Designing an antibody Fv against a Frankia TusA family sulfurtransferase

The target is a sulfurtransferase TusA family protein from unclassified Frankia: MTPSDAGTSAADHSGHDDRAAGHTDHTGHGAAWDGSQLTVDARGHRCPLPVIELARRIREVDVNADLQLWADDPAAAYDIPAWCRMRANTLVATRELASGGTAYLVRRCS

The starting Fv, with heavy and light chains each numbered sequentially: VH: QVQLQQPGTELVNPGASLKMSCKTSGYSFTDSYLHWVKQTPGQGLEWIGAIAPEKGKTSYSQKFKGKATLTTDTSSSTAYMQLSSLTSEDSAVYYCARWEPFSFGYWGQGTSVTVSS VL: QIVLTQSPSSLAVSVGEKVTLSCKSSQSLYYEEMDQNFLAWYQQKSGRSPKLLLHWASTRHSGVPDRFTGSGSGTDFTLTISSVKAEDLAVYYCQQSFNGDHTFGGGTKLEIK

Predicted complex (target, then binder):
Amino acid sequence: MTPSDAGTSAADHSGHDDRAAGHTDHTGHGAAWDGSQLTVDARGHRCPLPVIELARRIREVDVNADLQLWADDPAAAYDIPAWCRMRANTLVATRELASGGTAYLVRRCS
Amino acid sequence: QVQLQQPGTELVNPGASLKMSCKTSGYSFTDSYLHWVKQTPGQGLEWIGAIAPEKGKTSYSQKFKGKATLTTDTSSSTAYMQLSSLTSEDSAVYYCARWEPFSFGYWGQGTSVTVSS
Amino acid sequence: QIVLTQSPSSLAVSVGEKVTLSCKSSQSLYYEEMDQNFLAWYQQKSGRSPKLLLHWASTRHSGVPDRFTGSGSGTDFTLTISSVKAEDLAVYYCQQSFNGDHTFGGGTKLEIK
Repeated sequence: MTPSDAGTSAADHSGHDDRAAGHTDHTGHGAAWDGSQLTVDARGHRCPLPVIELARRIREVDVNADLQLWADDPAAAYDIPAWCRMRANTLVATRELASGGTAYLVRRCS
Repeated sequence: QVQLQQPGTELVNPGASLKMSCKTSGYSFTDSYLHWVKQTPGQGLEWIGAIAPEKGKTSYSQKFKGKATLTTDTSSSTAYMQLSSLTSEDSAVYYCARWEPFSFGYWGQGTSVTVSS
Repeated sequence: QIVLTQSPSSLAVSVGEKVTLSCKSSQSLYYEEMDQNFLAWYQQKSGRSPKLLLHWASTRHSGVPDRFTGSGSGTDFTLTISSVKAEDLAVYYCQQSFNGDHTFGGGTKLEIK
């Protein structure tokens, strides 16, 4: 991952970030995407709790804004996309977190 | 076609250990949590635990901690469950099942384990 | 631990009859955040593995005939078979996924007269 204000995250212990021409895709490692409006850490919780927390907190972001959910139960990799399809929200991207678990970037569409 | 293949029967001695397999095909092995379920006549279905195939993270029902050990071999797309210190109470059919969002959508045919007295 | 109690334990009906099977949970399986109940139903024919019928209490799995419907919310759930066929001879199990400890009901055996 290459966050837009990389200088701040690069000083922290686990962030991996670079940015090249301003149109980079999502090839790096890092703790978070720069553009998410909210980050929710649901690691340590077994399914279905990460999806429940996502469903609760997505209402706190604006329509067309992104929420970043962190989860380490592998079932989240199946439950989150299914929830997104049901609610007509978009799973924009996923990344492994250097600190453990997976980050799911979800766009609220309604 | 998602398939979960298990050996049909195992006959074992009391006190032994048994490692049974669940060979998967028809999907990417690392895309799904694999669960194990015990079924005894008259007792119904009991969840044993689950394993995340890529990193091997496990979760166990409290009843089966110390009895069951879950592992995987990613190169062969196979999940394993080892049962230790077998007794007649371990005689059962053991299923592996693939998590679909919010439920167990695919099941193996089961391994019937008989622990001889 | 969430306990699921199914009733009746068995019943026998004729082909074409309507059947209702009960599953009661020791605590609510409803999450307001999703507006869903975390309960699934399975069919198991003799000598076979369980087969998923419904998840979220009422959402039919792909390929499951329309005669299988689920209803209920909170603690009380029902599986209905609107017109039983001979091939519906099976044991039916409910299962909860509310808190990550998956428990099953004791099952209801459906026999065909």

All structures here, and all judgments of whether a mutation strengthens, weakens or preserves binding, come from computation rather than measurement.

Trial 1. Should heavy T30V + light S97P be made in the starting design, our first baseline, recognition of the target is predicted to deteriorate. Heavy Thr30 has no stable contact, and light Ser97 only grazes target Pro48. The variant cannot be placed reliably, so contacts explain little. Proline may distort CDR-L3 by restricting its backbone. Neither mutation is kept.

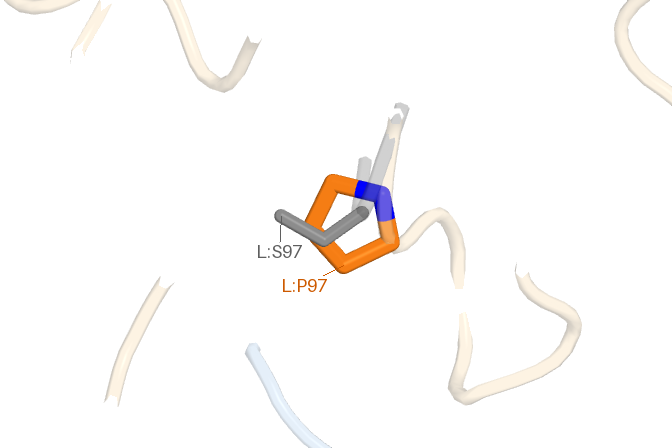
Light S97P on the baseline's pose, with no target residue near enough to draw; close-ups show old side chains in gray, new ones in orange and target residues in blue. The close-ups each come from a single predicted structure, whose polar contacts are dashed; the text follows the consensus of the predictions, so the two can differ.

Trial 2. Predicted affinity for heavy F102V + light Y31F: severely compromised. In the baseline, heavy Phe102 lies against target Asp79 and hydrogen-bonds to it through the backbone, while light Tyr31 rests on target Ile52. The variant has no dependable binding geometry. Losing the heavy-chain ring or the light-chain hydroxyl could be responsible, and the baseline stands.

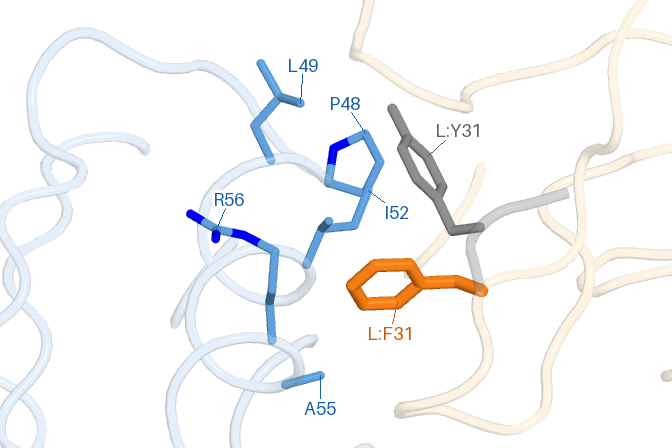
Light Y31F, with target Pro48, Leu49, Ile52, Ala55 and Arg56.

Trial 3. Per the model, binding after heavy G105A + light N99D moves sharply upward. Heavy position 105 has no lasting contact as glycine or alanine. Light Asn99 has none either, but Asp99 brushes target Arg46, Cys47 and Pro48. A negative charge plausibly suits this arginine-bearing loop, although such faint contacts hardly explain so large a gain. Both mutations enter the baseline.

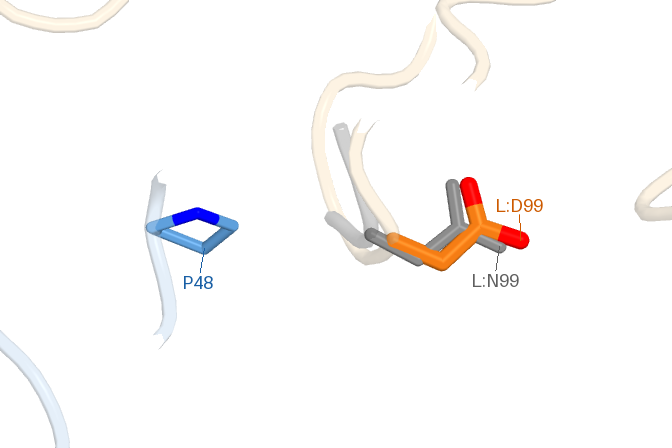
Light N99D, with target Pro48.

Trial 4. Should light M34L + light H102T be adopted, the target is expected to be held much more weakly. Leu34 still sits against target Ile52 and Trp83, as Met34 does, but loses the backbone hydrogen bond to target Arg87. Thr102 gives up the slight contact of His102 with target Cys47. Flexible methionine may fit this helical surface better than branched leucine, though either mutation could carry the cost. Both are dropped.

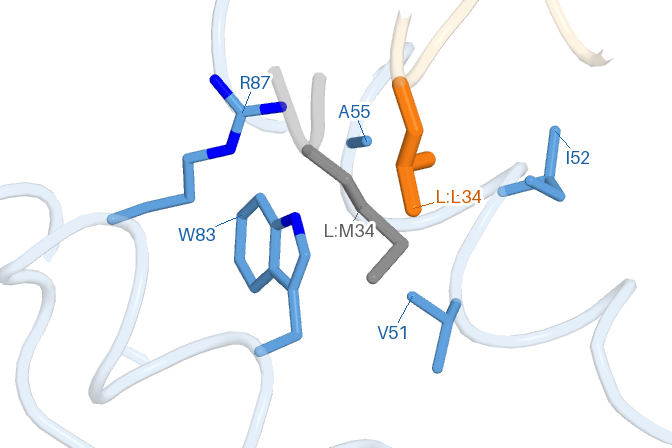
Light M34L, with target Val51, Ile52, Ala55, Trp83 and Arg87.

Trial 5. Should the binder carry light Y31H + light E32D + light G100L, its predicted affinity falls steeply. In the baseline, light Tyr31 covers target Pro48 and Ile52, light Glu32 just reaches target Arg59, and the backbone of light Gly100 hydrogen-bonds to target Arg46. No trustworthy complex emerges for the variant. Histidine offers less nonpolar surface, and leucine may crowd a close backbone approach. The baseline is unchanged.

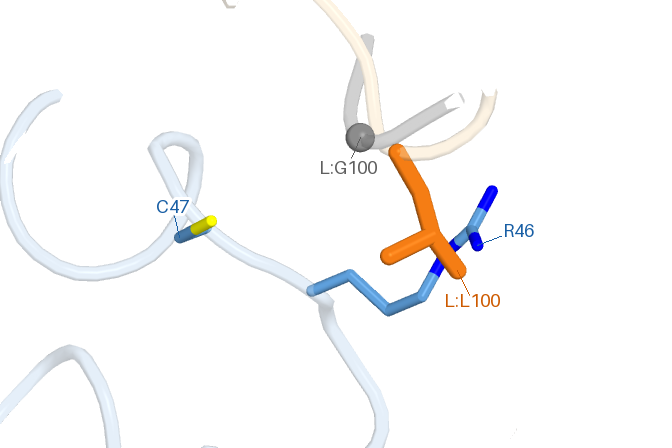
Light G100L on the baseline's pose, with target Arg46 and Cys47.

Trial 6. Should heavy P53A + light Q36K be made, modelled recognition improves. Heavy Pro53 has no stable contact, whereas Ala53 lightly meets target Tyr78, and neighboring heavy Ala52 now settles against that ring. Light position 36 skims target Met86 before and after. Removing proline may let CDR-H2 adjust around the tyrosine, but the lysine is not tested separately. Both mutations are carried forward.

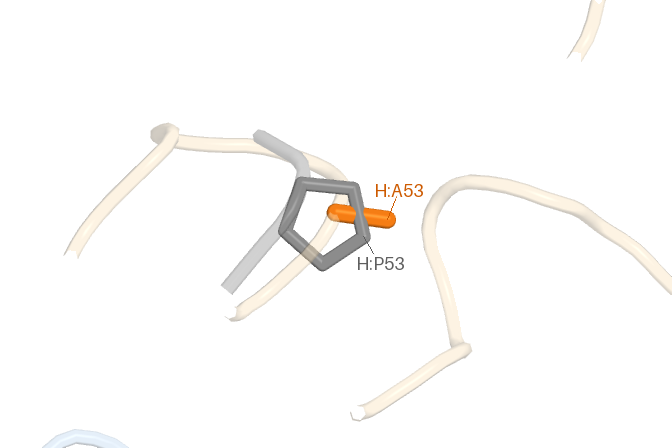
Heavy P53A, with the earlier binder laid onto the new pose and no target residue near enough to draw.

Trial 7. Predicted affinity for heavy F102I + light E33K: severely compromised. In the baseline, heavy Phe102 lies against target Val51 and Asp79, and light Glu33 against target Ile52 and Arg56. The variant's placement is uncertain. Lysine would bring positive charge to an arginine-rich helix, and isoleucine, like valine in trial 2, lacks a broad, flat ring. Either could matter, and neither is kept.

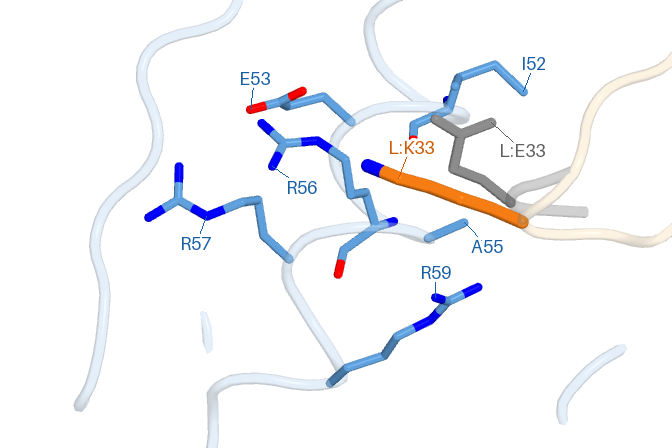
Light E33K on the baseline's pose, with target Ile52, Glu53, Ala55, Arg56, Arg57 and Arg59.

Trial 8. Per the model, binding after heavy S32L + light F98Y + light G100I moves far downward. Heavy Ser32 makes a backbone hydrogen bond to target Tyr78, and light Phe98 grazes target Pro48. The backbone of light Gly100 bonds to target Arg46 and to the backbone of Cys47. The variant yields no reliable structure, perhaps because bulky side chains replace small ones at these close approaches. The baseline stays.

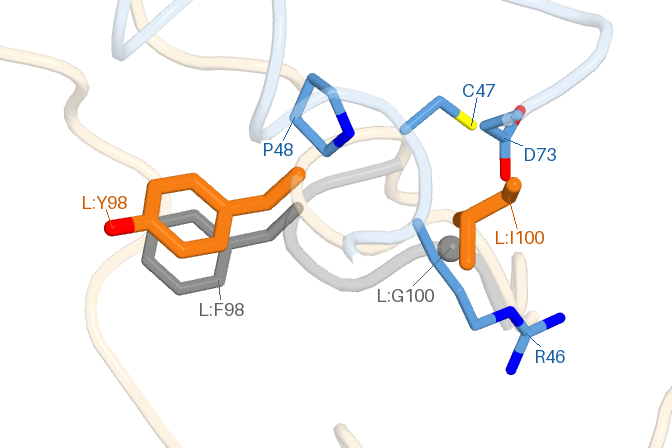
Light G100I + light F98Y on the baseline's pose, with target Arg46, Cys47, Pro48 and Asp73.

Trial 9. Should heavy S59G + heavy P101K be adopted, the target is expected to be held far more weakly. Pro101 nestles against target Tyr78, Asp79 and Ala82, while Ser59 brushes target Arg46 and Pro74. Neither replacement keeps a stable contact, and light Gly100 loses its backbone bond with target Cys47. Lysine appears to surrender the proline's fit without finding a partner. Both mutations are discarded.

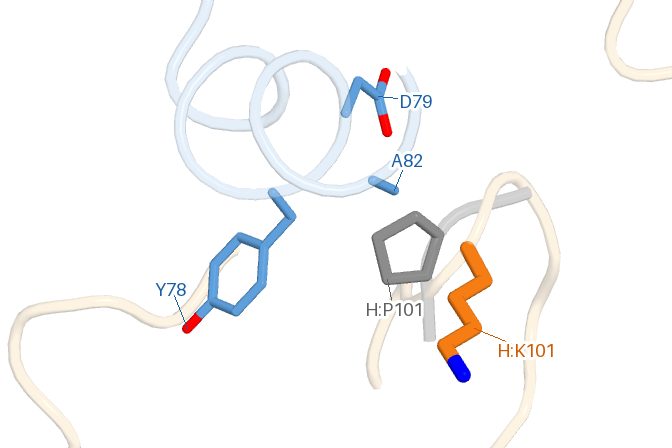
Heavy P101K, with target Tyr78, Asp79 and Ala82.

Trial 10. Should the binder carry heavy P101D + light F98Y + light H102F, its predicted affinity rises. Heavy Asp101 trades the proline's packing for a salt bridge with target Arg85, and heavy Phe102 gains contact with target Ala82. Light Phe102 sits against target Cys47, which histidine only grazed. Light Tyr98 stays marginal at target Pro48. The salt bridge is an attractive explanation, and Arg85 might also have repelled the lysine of trial 9. All three mutations join the baseline.

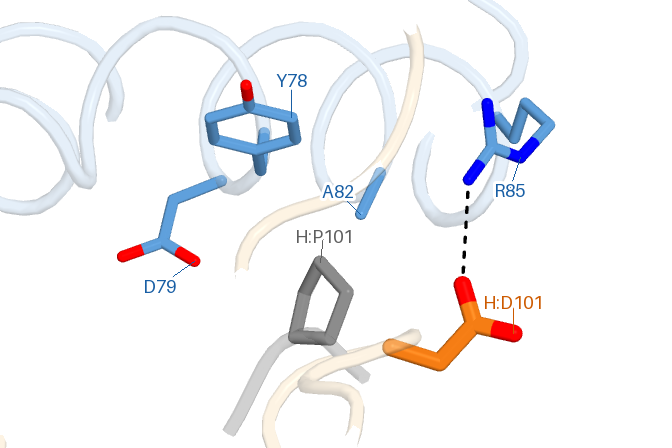
Heavy P101D, with target Tyr78, Asp79, Ala82 and Arg85.

Trial 11. Should heavy T30Y + light D35E be made, modelled recognition continues about unaltered. Heavy position 30 skims target Tyr78 with either side chain. Light Glu35 just reaches target Arg87, where Asp35 has no stable contact. These positions seem peripheral enough to tolerate the changes without benefiting. The baseline is retained.

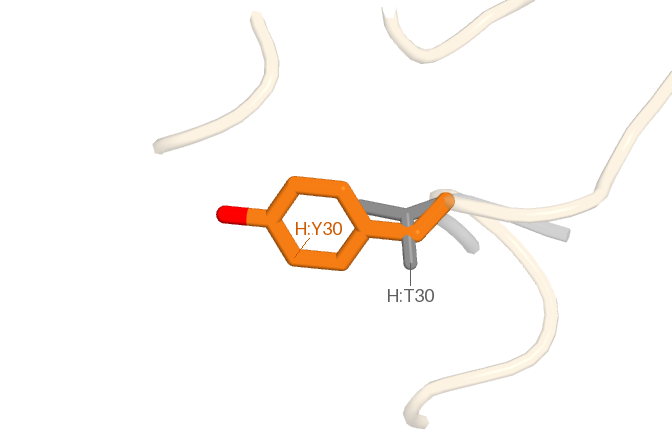
Heavy T30Y, with no target residue near enough to draw.

Trial 12. Predicted affinity for heavy D101E + light Y98W + light D101Q: severely compromised. Heavy Glu101 keeps the charge but loses the salt bridge to target Arg85, suggesting that length matters too. Light positions 98 and 101 stay in faint contact with target Pro48 and Arg46, respectively. The binder also shifts: light Met34 gains target Val51, but heavy Ser32 and Ala52 lose their hold on target Tyr78. No mutation is kept.

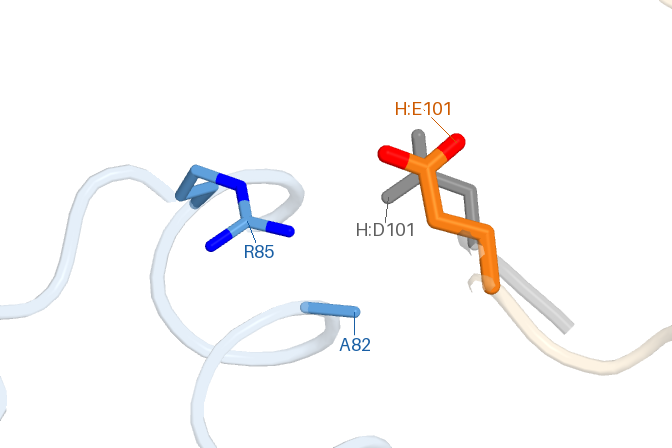
Heavy D101E, with target Ala82 and Arg85.

Trial 13. Per the model, binding after heavy Y33F + light D99E moves downward. Heavy Phe33 still covers target Pro74, Ala75 and Tyr78, and light Glu99 still brushes target Cys47 and Pro48. The differences lie elsewhere. Heavy Tyr60 gains a backbone bond to target Arg46, and heavy Trp99 meets Cys47. However, heavy Phe102 loses target Ala82, light Phe38 loses target Ile52, and light Gly100 loses its bond with Cys47. Even conservative mutations can apparently unsettle the wider fit. The baseline stands.

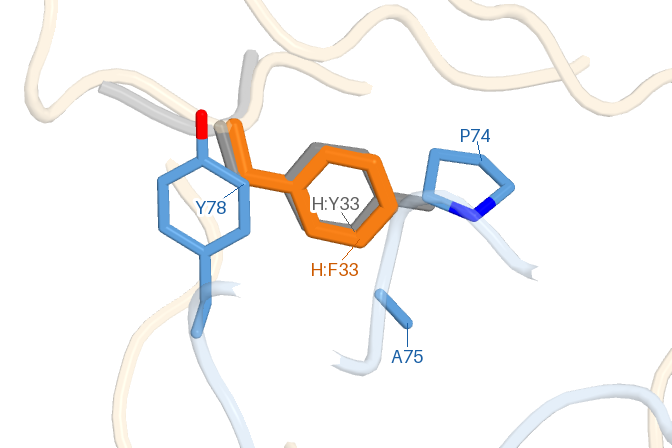
Heavy Y33F, with target Pro74, Ala75 and Tyr78.

Trial 14. Should light G100T + light F102V be adopted, the target is expected to be held much more weakly. Thr100 touches target Arg46 and Cys47 and hydrogen-bonds to the arginine, but the backbone bonding of Gly100 is gone. Val102 loses the phenylalanine's contact with Cys47. Added side-chain contact seems a poor substitute for a close backbone pairing. Both mutations are dropped.

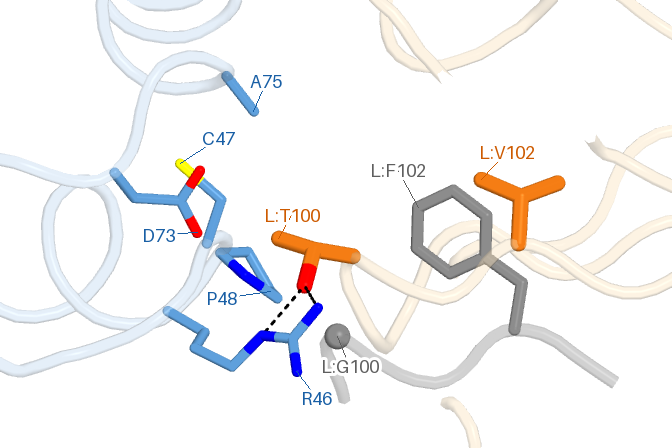
Light G100T + light F102V, with target Arg46, Cys47, Pro48, Asp73 and Ala75.

Trial 15. Should the binder carry heavy A105G + light F102H, its predicted affinity holds roughly steady. Both restore starting residues. Heavy position 105 remains out of contact, light His102 loses target Cys47, and heavy Phe102 loses target Val51. Unless the effects cancel, heavy Ala105 and light Phe102 contribute little, which points toward their companion mutations in trials 3 and 10. The baseline keeps both.

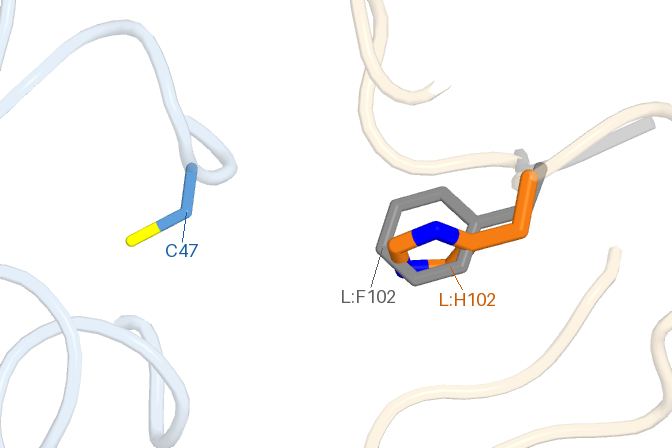
Light F102H, with target Cys47.

Trial 16. Should heavy A53F + light G100Y + light F102Y be made, recognition is predicted to deteriorate greatly. In the baseline, heavy Ala53 grazes target Tyr78, light Gly100 bonds to target Arg46 and Cys47, and light Phe102 rests on Cys47. The variant cannot be positioned with confidence. Every replacement adds bulk, so crowding is plausible, especially at the glycine. The baseline is unchanged.

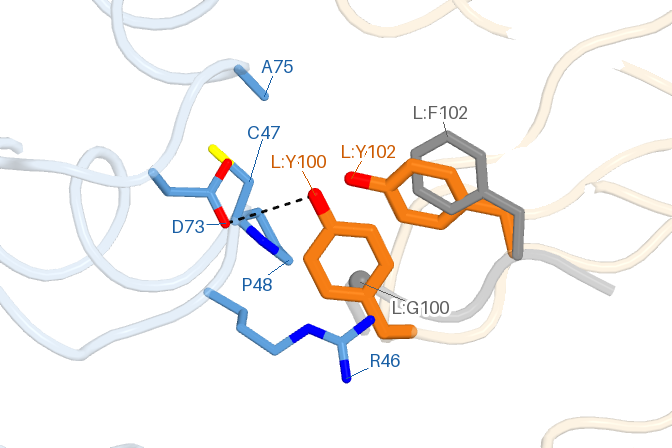
Light G100Y + light F102Y on the baseline's pose, with target Arg46, Cys47, Pro48, Asp73 and Ala75.

Trial 17. Predicted affinity for heavy Y33L + light F38L: compromised. Heavy Leu33 preserves contact with target Pro74, Ala75 and Tyr78, while light Leu38 keeps target Pro48 but loses Ile52. Heavy Trp47 gains target Arg46, and heavy Ala52 and Ser59 gain Pro74. Against this, heavy Phe102 loses target Val51, and light Gly100 and Phe102 lose their interactions with target Cys47. Leucines may fill this surface less well than rings. Neither is kept.

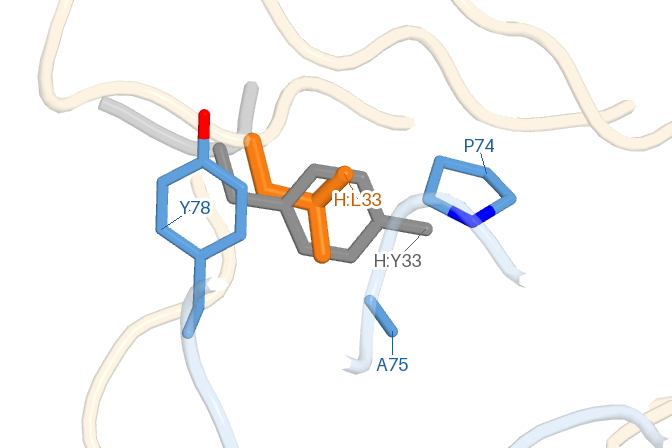
Heavy Y33L, with target Pro74, Ala75 and Tyr78.

The best design is the baseline from trial 10, carrying heavy P53A + P101D + G105A and light Q36K + F98Y + N99D + H102F. It is predicted to bind far better than the start, with a confidently modelled interface.

Its sequence: VH: QVQLQQPGTELVNPGASLKMSCKTSGYSFTDSYLHWVKQTPGQGLEWIGAIAAEKGKTSYSQKFKGKATLTTDTSSSTAYMQLSSLTSEDSAVYYCARWEDFSFAYWGQGTSVTVSS VL: QIVLTQSPSSLAVSVGEKVTLSCKSSQSLYYEEMDKNFLAWYQQKSGRSPKLLLHWASTRHSGVPDRFTGSGSGTDFTLTISSVKAEDLAVYYCQQSYDGDFTFGGGTKLEIK

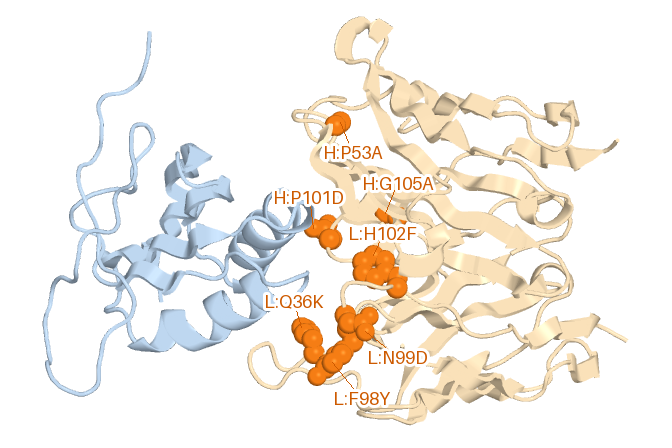
The final complex, with the target pale blue, the binder pale orange and side chains that differ from the start as orange spheres.

What does this target want? No mutation was tested alone, so each preference is an inference. At the target's Arg46–Pro48 loop, the predictions favor glycine at light 100 for backbone hydrogen bonding, with aspartate at light 99. Light 102 appears to accept phenylalanine or histidine.

Around target Pro48, Ile52 and Trp83, they favor nonpolar cover from light Tyr31, Phe38 and Met34, with light Glu33 beside target Arg56 and Arg59. Along target Pro74–Arg85, they favor aromatic heavy Tyr33 and Phe102, small residues at heavy 32, 52 and 53 near target Tyr78, and a short acid at heavy 101 for Arg85. Heavy Trp99 bonding to target Asp79, heavy Lys55 pairing with target Glu96, heavy Lys57 bonding to target Asp72 and light Trp56 against target Met86 complete the interface but were never varied.

The predictions argue against any side chain at light 100, against replacing the contacting aromatic rings with aliphatic groups, against lysine facing the target's arginines, and against lengthening the aspartates at heavy 101 and light 99.